Target, a bacterial helix-turn-helix domain-containing protein: MKRKMDDERLTYTIEECARLLGIGRNMAYERAKTGEIPVLKIGKRFLVPKRALDKLLEEGKPVASGGP

Starting nanobody, numbered sequentially along its chain: QVQLQESGGGLVQAGGSLRLSCAASRSSISGYIVNWYRQPPGMQRELVATITVLGDTDYADSVKGRFTISRDRARNTVYLQMNSLKPEDTGVYYCNASRYNVDTGGDIDYWGQGTQVTVSS

Here is the predicted structure of the unmutated complex.
Amino acid sequence: MKRKMDDERLTYTIEECARLLGIGRNMAYERAKTGEIPVLKIGKRFLVPKRALDKLLEEGKPVASGGP
Amino acid sequence: QVQLQESGGGLVQAGGSLRLSCAASRSSISGYIVNWYRQPPGMQRELVATITVLGDTDYADSVKGRFTISRDRARNTVYLQMNSLKPEDTGVYYCNASRYNVDTGGDIDYWGQGTQVTVSS
Repeated sequence: MKRKMDDERLTYTIEECARLLGIGRNMAYERAKTGEIPVLKIGKRFLVPKRALDKLLEEGKPVASGGP
Repeated sequence: QVQLQESGGGLVQAGGSLRLSCAASRSSISGYIVNWYRQPPGMQRELVATITVLGDTDYADSVKGRFTISRDRARNTVYLQMNSLKPEDTGVYYCNASRYNVDTGGDIDYWGQGTQVTVSS
């Protein structure tokens, strides 16, 4: 059970997100700060929830729960 | 499986304009980086314009200020507006939709068949 959950992705790093969106690393961080890329900040790290990014990739819009 | 279909090419006099369309079917291209490439006669294919998932654009220096890439998500279509055309712009123009796959580390690419643009002097 836990080994399989560790294999399933729940988040992307901001660098992975940048690559998926086709933008530079610095731009990805800027957009995380503005909310255009939905992120969770955990300590110094920004993580992008997989569901939110997958939805953005499918629709071209942030996952709606009040905007960015 | 995305299918891409370019249109809007043709013969045009120098100084004229054309608008190329890249219509996608079978799946949305909203989550794809979309590129226009061109291949001049007897030369290598070159990148002309790029539009990202979130709408940022970039252009080759040779077309900057004359060409505009745009995306219409509702029509699942990407356009290349080409103004102030020169004979040097002659070539086959290709649409490419590209997406990085984080899990495999590779890219997924789809290509159209190309549309001919000929600019006469």

The site centred on the target's helical Leu20 and Leu21 and the adjoining loop at Gly22 and Ile23, with Leu57 and the arginines Arg9, Arg19 and Arg31 around them. The nanobody's CDR1 and CDR2 met the middle of this surface, while CDR3 reached toward target Tyr12 and Glu16. Nothing was tested in the laboratory; all structures and effects on binding were computed. The starting design served as the first baseline.

In the first round, the binder with Y100W was predicted to be a comparable hit to the baseline. Tyr100 in CDR3 had rested against target Arg19 and Leu20. The larger tryptophan kept both and reached Glu16, but binder Val102 lost its contact with Leu20. The extra ring surface seemed to redistribute packing without adding much, and tyrosine stayed.

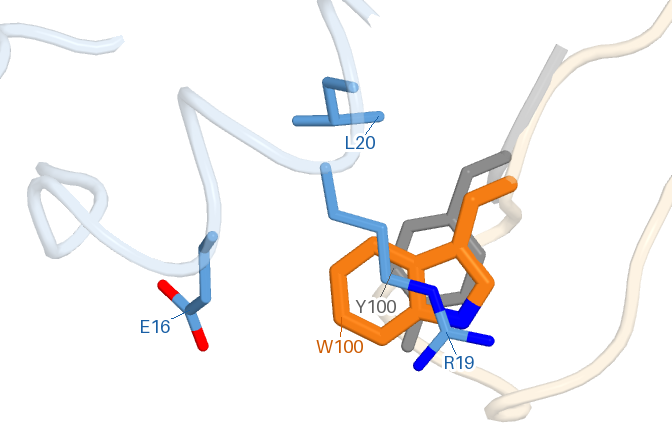
Y100W beside target Glu16, Arg19 and Leu20, with the old side chain in gray, the new one in orange and target residues in blue. The close-ups each come from a single predicted structure, whose polar contacts are dashed; only those that persist from model to model count as bonds in the text.

Swapping in S30N/T52A left the binder a far stronger one by prediction. In CDR1, Asn30 only grazed the target from Leu57 to Gly60, as serine had. In CDR2, Thr52 had touched target Gly22 and Ile23, whereas alanine touched only Gly22. A smaller side chain may have let the binder settle against this loop, but the contacts did not explain the gain, and neither edit was tested alone. Both entered the baseline.

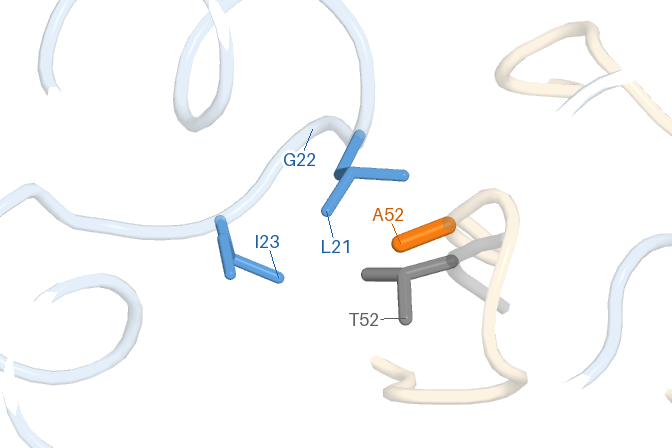
T52A beside target Leu21, Gly22 and Ile23.

D56G rendered the binder far less potent in the model. Asp56 in CDR2 had formed a salt bridge with target Arg31, and the glycine variant could not be placed reliably on the target. Glycine removes the negative charge and loosens the backbone, so either effect might have contributed. The aspartate was retained.

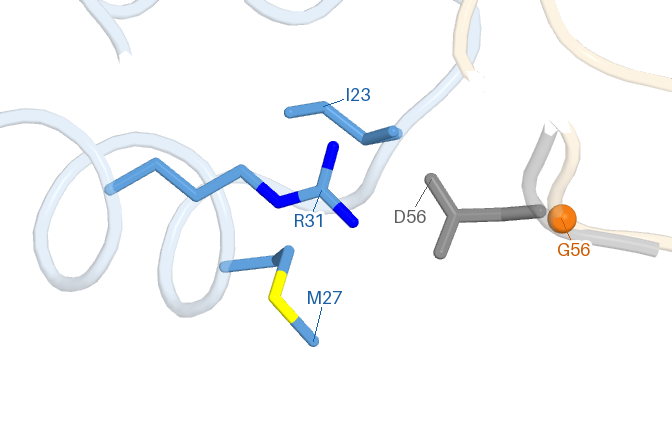
D56G near target Ile23, Met27 and Arg31.

The binder with D56E/Y100M came out as a much weaker predicted hit, with no dependable binding geometry. Glutamate preserved the charge that had paired with target Arg31 but lengthened its reach. Methionine replaced the flat ring lying on target Arg19 and Leu20 with a flexible chain. Either could have disturbed the fit, and the pair was dropped.

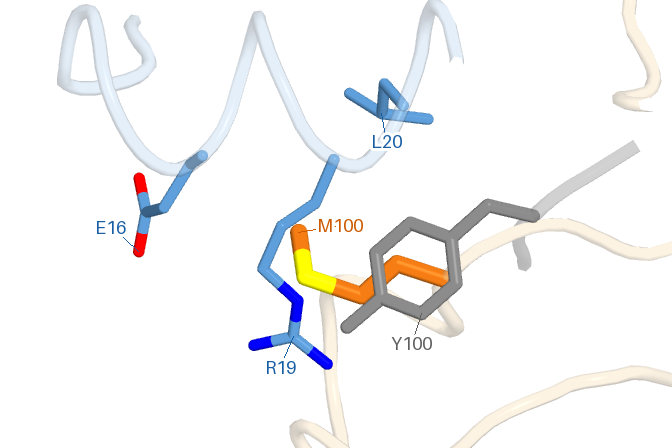
Y100M near target Glu16, Arg19 and Leu20.

Introducing I33P/D56L was expected to leave a far weaker binder. Ile33, at the end of CDR1, had covered target Leu21 and Gly22; proline there would restrict the backbone and remove an amide hydrogen. Leucine at binder position 56 could offer no charge to target Arg31. The model found no convincing complex, and the baseline stood.

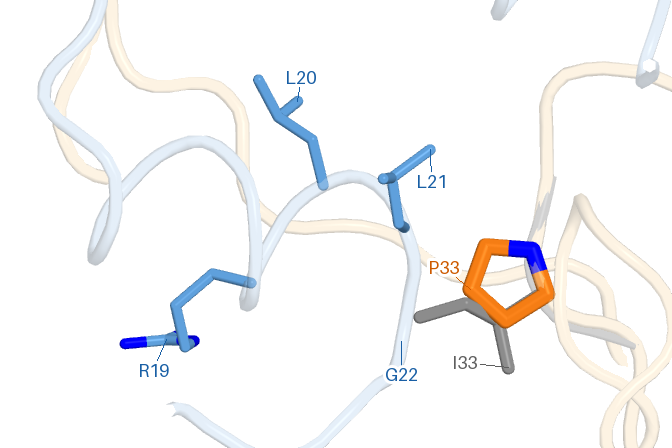
I33P, laid onto the earlier design's pose, with target Arg19, Leu20, Leu21 and Gly22.

L54R sharply lowered the binder's predicted potency. In the baseline, Leu54 of CDR2 nestled among target Leu21, Leu56, Lys61 and Pro62. With arginine, the binding mode became uncertain. A positive charge was probably unwelcome on this largely nonpolar patch, especially with target Lys61 and Arg31 nearby, and the edit was discarded.

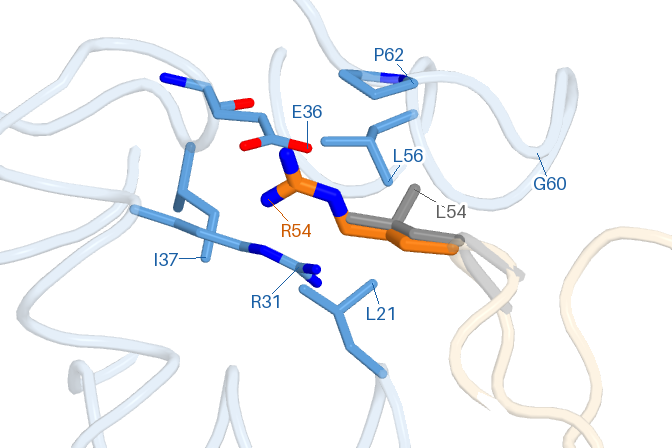
L54R, laid onto the earlier design's pose, with target Leu21, Arg31, Leu56 and Pro62 among its neighbours.

The next round, N30H/D56G, gave a far weaker modelled hit whose position on the target was unresolved. Binder Asn30 had only skimmed the target around Glu58 and Glu59, while Asp56 had supplied the bridge to Arg31. Because D56G had already been damaging alone, the result said little about histidine, except that it did not rescue the loss. Neither edit was kept.

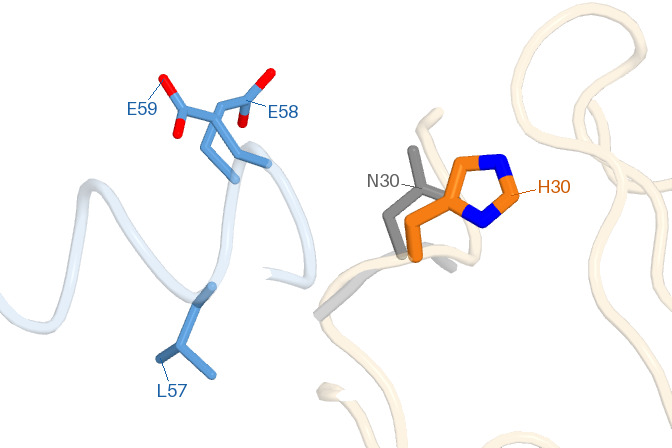
N30H near target Leu57, Glu58 and Glu59.

Swapping in L54F/D56E made for a stronger predicted binder. Phe54 kept leucine's partners on the target, Leu21, Leu56, Lys61 and Pro62, and added Arg31, Ile37 and Gly60. Glu56 preserved the salt bridge to Arg31, while its longer side chain also lay against target Ile23 and Met27. Elsewhere, binder Val53 reached target Gly60, and framework Arg73 reached Lys61.

The ring appeared to fill the nonpolar patch more fully, although the credit could not be divided between the edits. Glutamate was evidently acceptable in this setting, so its earlier poor showing might have reflected Y100M or the absence of Phe54. The pair became part of the baseline.

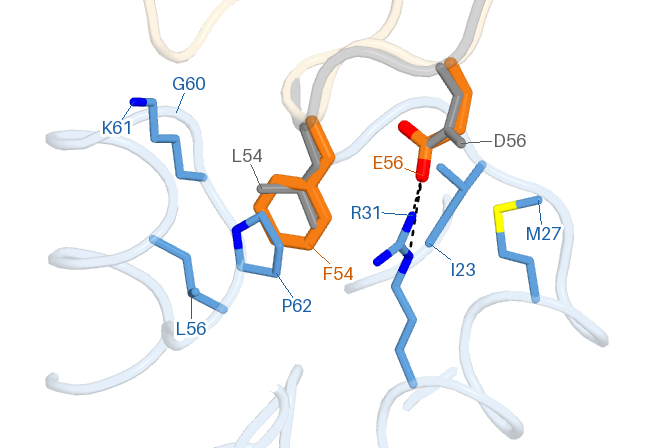
L54F/D56E with target Ile23, Met27, Arg31, Leu56, Gly60, Lys61 and Pro62.

V53I/D107T rendered the binder much less potent by prediction. Ile53 in CDR2 kept valine's backbone hydrogen bond to target Leu21 and its packing on Leu21 and Gly60, but no longer met Leu57. Binder Glu56 also slipped away from target Met27. In CDR3, Asp107 had been in marginal contact with target Arg19, and threonine made no lasting contact. Extra bulk may have nudged CDR2, or the lost charge may have mattered; both edits were set aside.

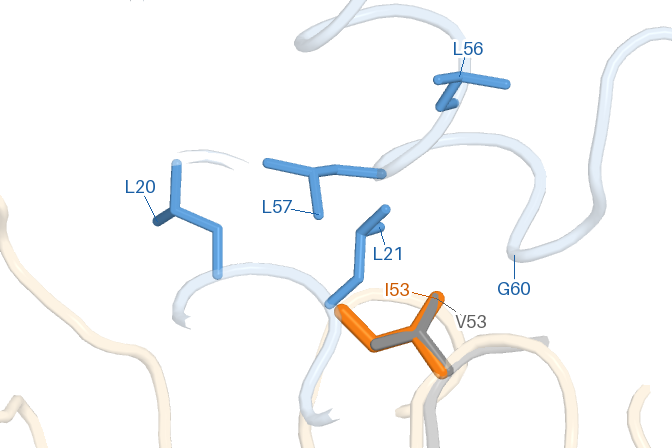
V53I among target Leu20, Leu21, Leu56, Leu57 and Gly60.

The binder with F54I was computed to be a far weaker hit and had no trustworthy placement. Phe54 had spread from target Leu21 and Arg31 across to Pro62. Isoleucine is also hydrophobic, but it is shorter and branches next to the backbone. This single edit suggested that the patch required the right size and shape as well as nonpolar character, and phenylalanine remained.

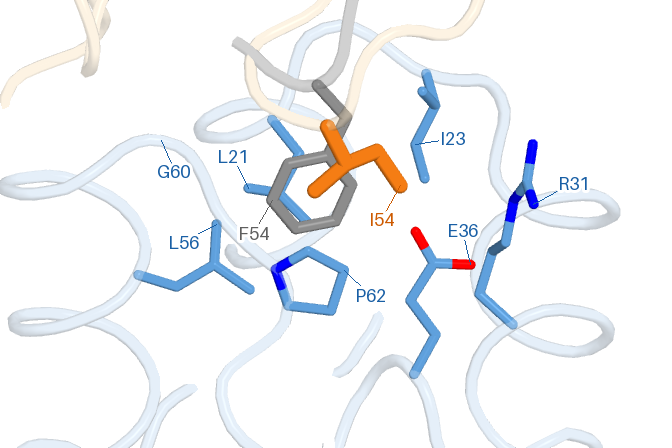
F54I with target Leu21, Ile23, Arg31, Leu56, Gly60 and Pro62.

Swapping in F54L/G105F left a much weaker binder in the model. Leu54 still met target Leu21, Arg31, Leu56 and Lys61, but gave up Ile37, Gly60 and Pro62, and binder Arg73 lost Lys61. In CDR3, Gly105 had brushed target Arg19, while the phenylalanine found no stable partner. The shrinking footprint fitted a preference for the ring at position 54, though replacing a loop glycine might have cost something too. The baseline was unchanged.

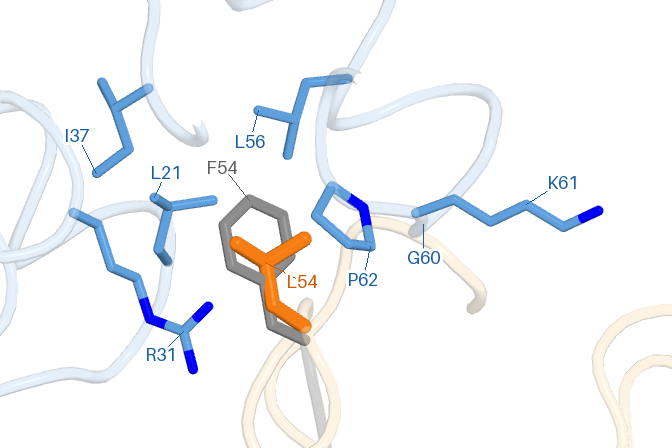
F54L with target Leu21, Arg31, Ile37, Leu56, Gly60, Lys61 and Pro62.

Y100I/D103Y caused a large drop in predicted potency, and no clear complex emerged. Isoleucine removed the binder's aromatic cover over target Arg19 and Leu20. Asp103, which had bridged to target Arg9 in the starting design but by now scarcely reached it, became a bulky neutral residue. Either change could have unsettled CDR3, and neither was carried forward.

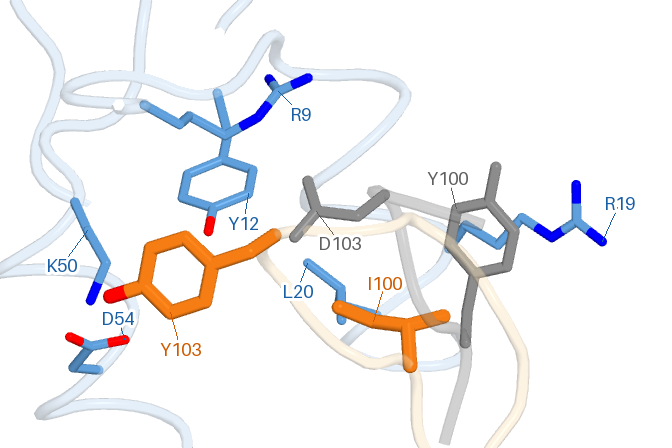
Y100I/D103Y, laid onto the earlier design's pose, with target Arg9, Tyr12, Arg19 and Leu20.

With I33Y, the binder was a far weaker predicted hit. Ile33 had sat against target Leu21 and Gly22, where the lack of a glycine side chain brings the target backbone close. The tyrosine variant could not be docked with confidence, plausibly because a long, rigid ring did not fit that space. Isoleucine stayed.

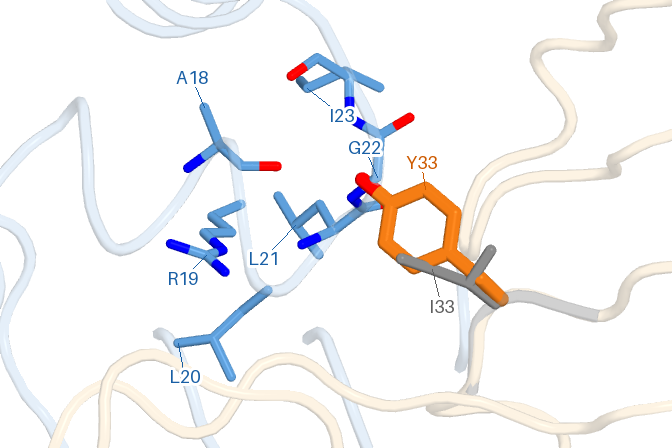
I33Y, laid onto the earlier design's pose, with the target stretch from Ala18 to Ile23.

Introducing G31M/F54M was predicted to leave a far weaker binder, again without a settled orientation. Gly31 in CDR1 had made a backbone-to-backbone hydrogen bond with target Leu57, a close approach that a side chain might obstruct. Methionine at position 54 exchanged the broad ring over target Leu21 and Pro62 for a narrow, mobile chain. The two costs could not be separated, and the pair was rejected.

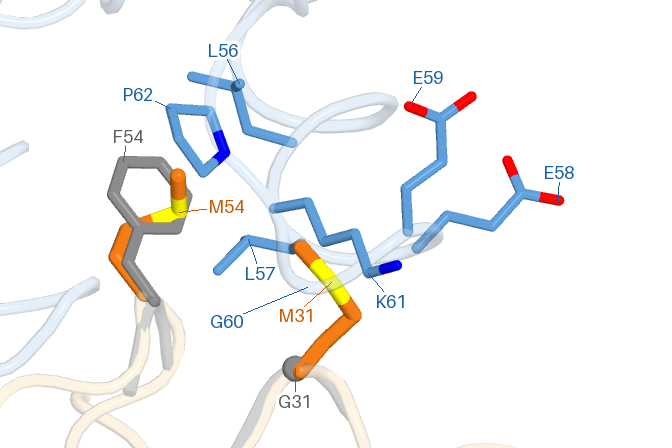
G31M/F54M, laid onto the earlier design's pose, with the target stretch from Leu56 to Pro62.

R99N/Y100D rendered the binder far less potent in the calculation, and its pose became unreliable. In CDR3, Arg99 had leaned on target Leu20, and Tyr100 on Arg19 and Leu20. Both replacements were short and polar, probably leaving that leucine poorly covered. Any attraction between the new aspartate and target Arg19 was apparently insufficient, and the baseline held.

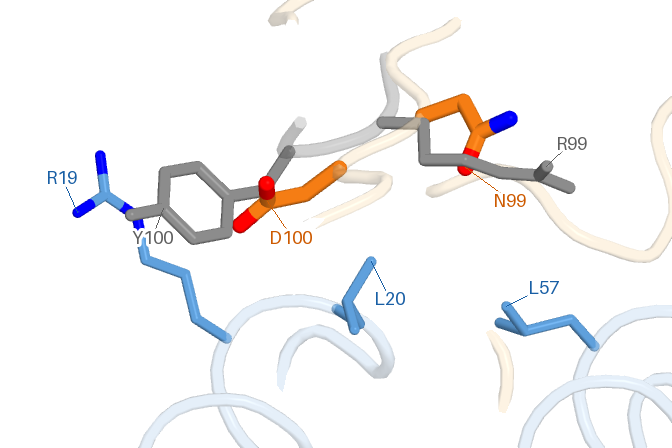
R99N/Y100D, laid onto the earlier design's pose, with target Arg19, Leu20 and Leu57.

The binder carrying N30T/V53L was a much weaker modelled hit, with no well-defined fit to the target. Asn30 had made only glancing contact, whereas Val53 had been tucked against target Leu21, Leu57 and Gly60, its backbone bonded to Leu21. As with isoleucine, a larger residue at position 53 accompanied a steep decline. That hinted at limited room, although a second edit was present each time. Neither change was adopted.

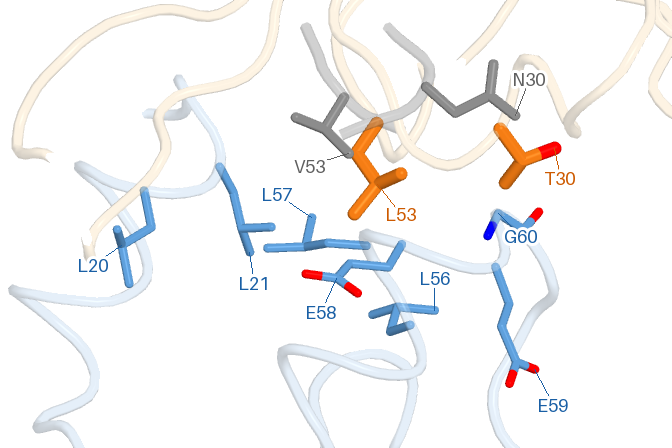
N30T/V53L with target Leu20, Leu21 and the stretch from Leu56 to Gly60.

Swapping in F54M/Y100Q was expected to leave a far weaker binder, and the model could not settle on a complex. The binder lost both the ring spanning target Leu21, Leu56 and Pro62 and the ring over Arg19 and Leu20. Flexible chains probably could not reproduce those flat surfaces, but this round did not show which loss mattered more. Both aromatic residues were retained.

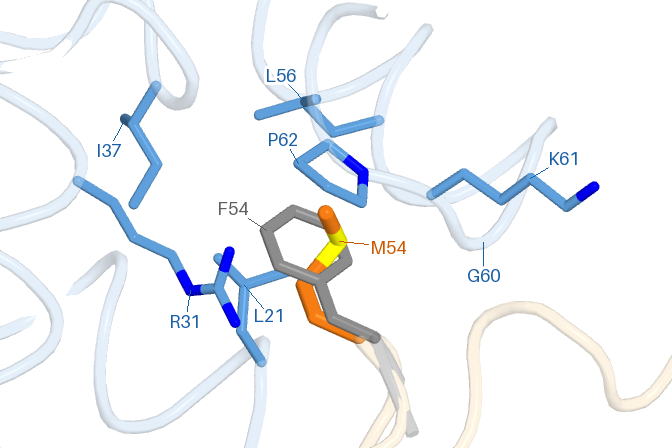
F54M, laid onto the earlier design's pose, with target Leu21, Arg31, Ile37, Leu56 and Pro62.

V102P rendered the binder more potent by prediction. Proline in CDR3 met the same target residues as valine, Tyr12, Glu16 and Leu20, and the neighbouring binder Asp103 gained a hydrogen bond to Tyr12. By restricting the backbone, proline may have held the loop in a shape that suited this bond without sacrificing nonpolar packing. The edit joined the baseline.

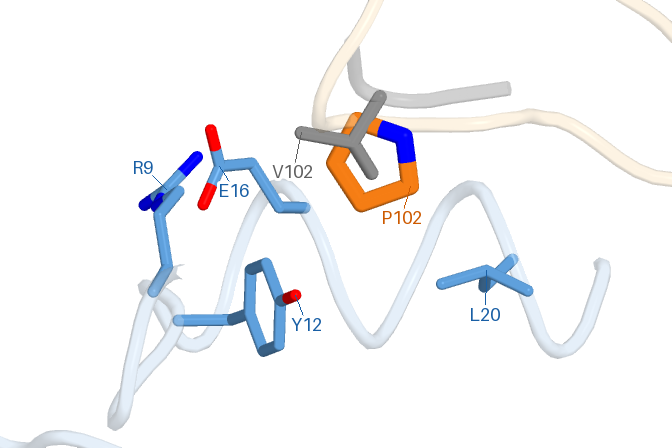
V102P with target Arg9, Tyr12, Glu16 and Leu20.

The best design overall carried S30N/T52A/L54F/D56E/V102P. It was predicted to bind far better than the start, with a confidently modelled interface.

Its sequence was: QVQLQESGGGLVQAGGSLRLSCAASRSSINGYIVNWYRQPPGMQRELVATIAVFGETDYADSVKGRFTISRDRARNTVYLQMNSLKPEDTGVYYCNASRYNPDTGGDIDYWGQGTQVTVSS

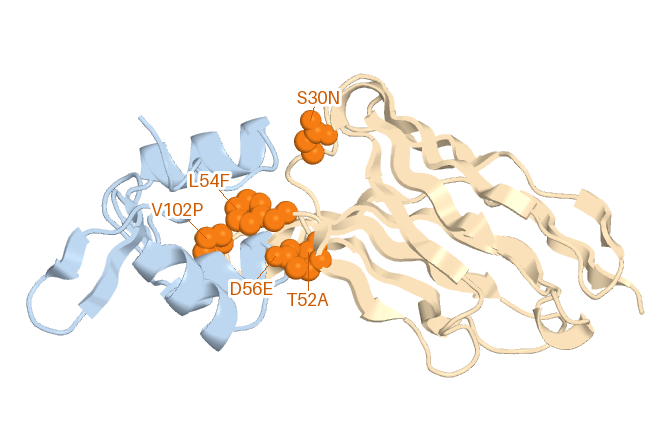
The whole final complex, with the target in pale blue, the binder in pale orange and the side chains that differ from the start as orange spheres.

Taken together, the predictions favored a close, mostly nonpolar fit around target Leu21 and Gly22. Binder Ile33, Ala52 and Val53 supplied compact side chains there, while the backbones of Val53 and Gly31 bonded to target Leu21 and Leu57. Ala52 arrived together with Asn30, so their separate worth remained unknown. The patch formed by target Leu21, Leu56, Gly60, Lys61 and Pro62 favored phenylalanine at binder position 54, paired with glutamate at 56 to bridge to Arg31 and lie along Ile23 and Met27. Framework Arg73 added a hydrogen bond to the backbone of target Gly60.

In CDR3, the predictions favored an aromatic residue at position 100 over target Arg19, with tyrosine and tryptophan about equal, and proline at 102 against Tyr12, Glu16 and Leu20. Binder Arg99 covered target Leu20 and Leu57, Asp103 bonded to Tyr12, and Asp107 ended in a salt bridge with Arg19. The clearest things to avoid, each shown by a single edit, were tyrosine at binder position 33, arginine or isoleucine at 54, and glycine in place of the acid at 56. On the weaker evidence of paired edits, the predictions also discouraged enlarging Gly31 or Val53 and giving up the ring at 100.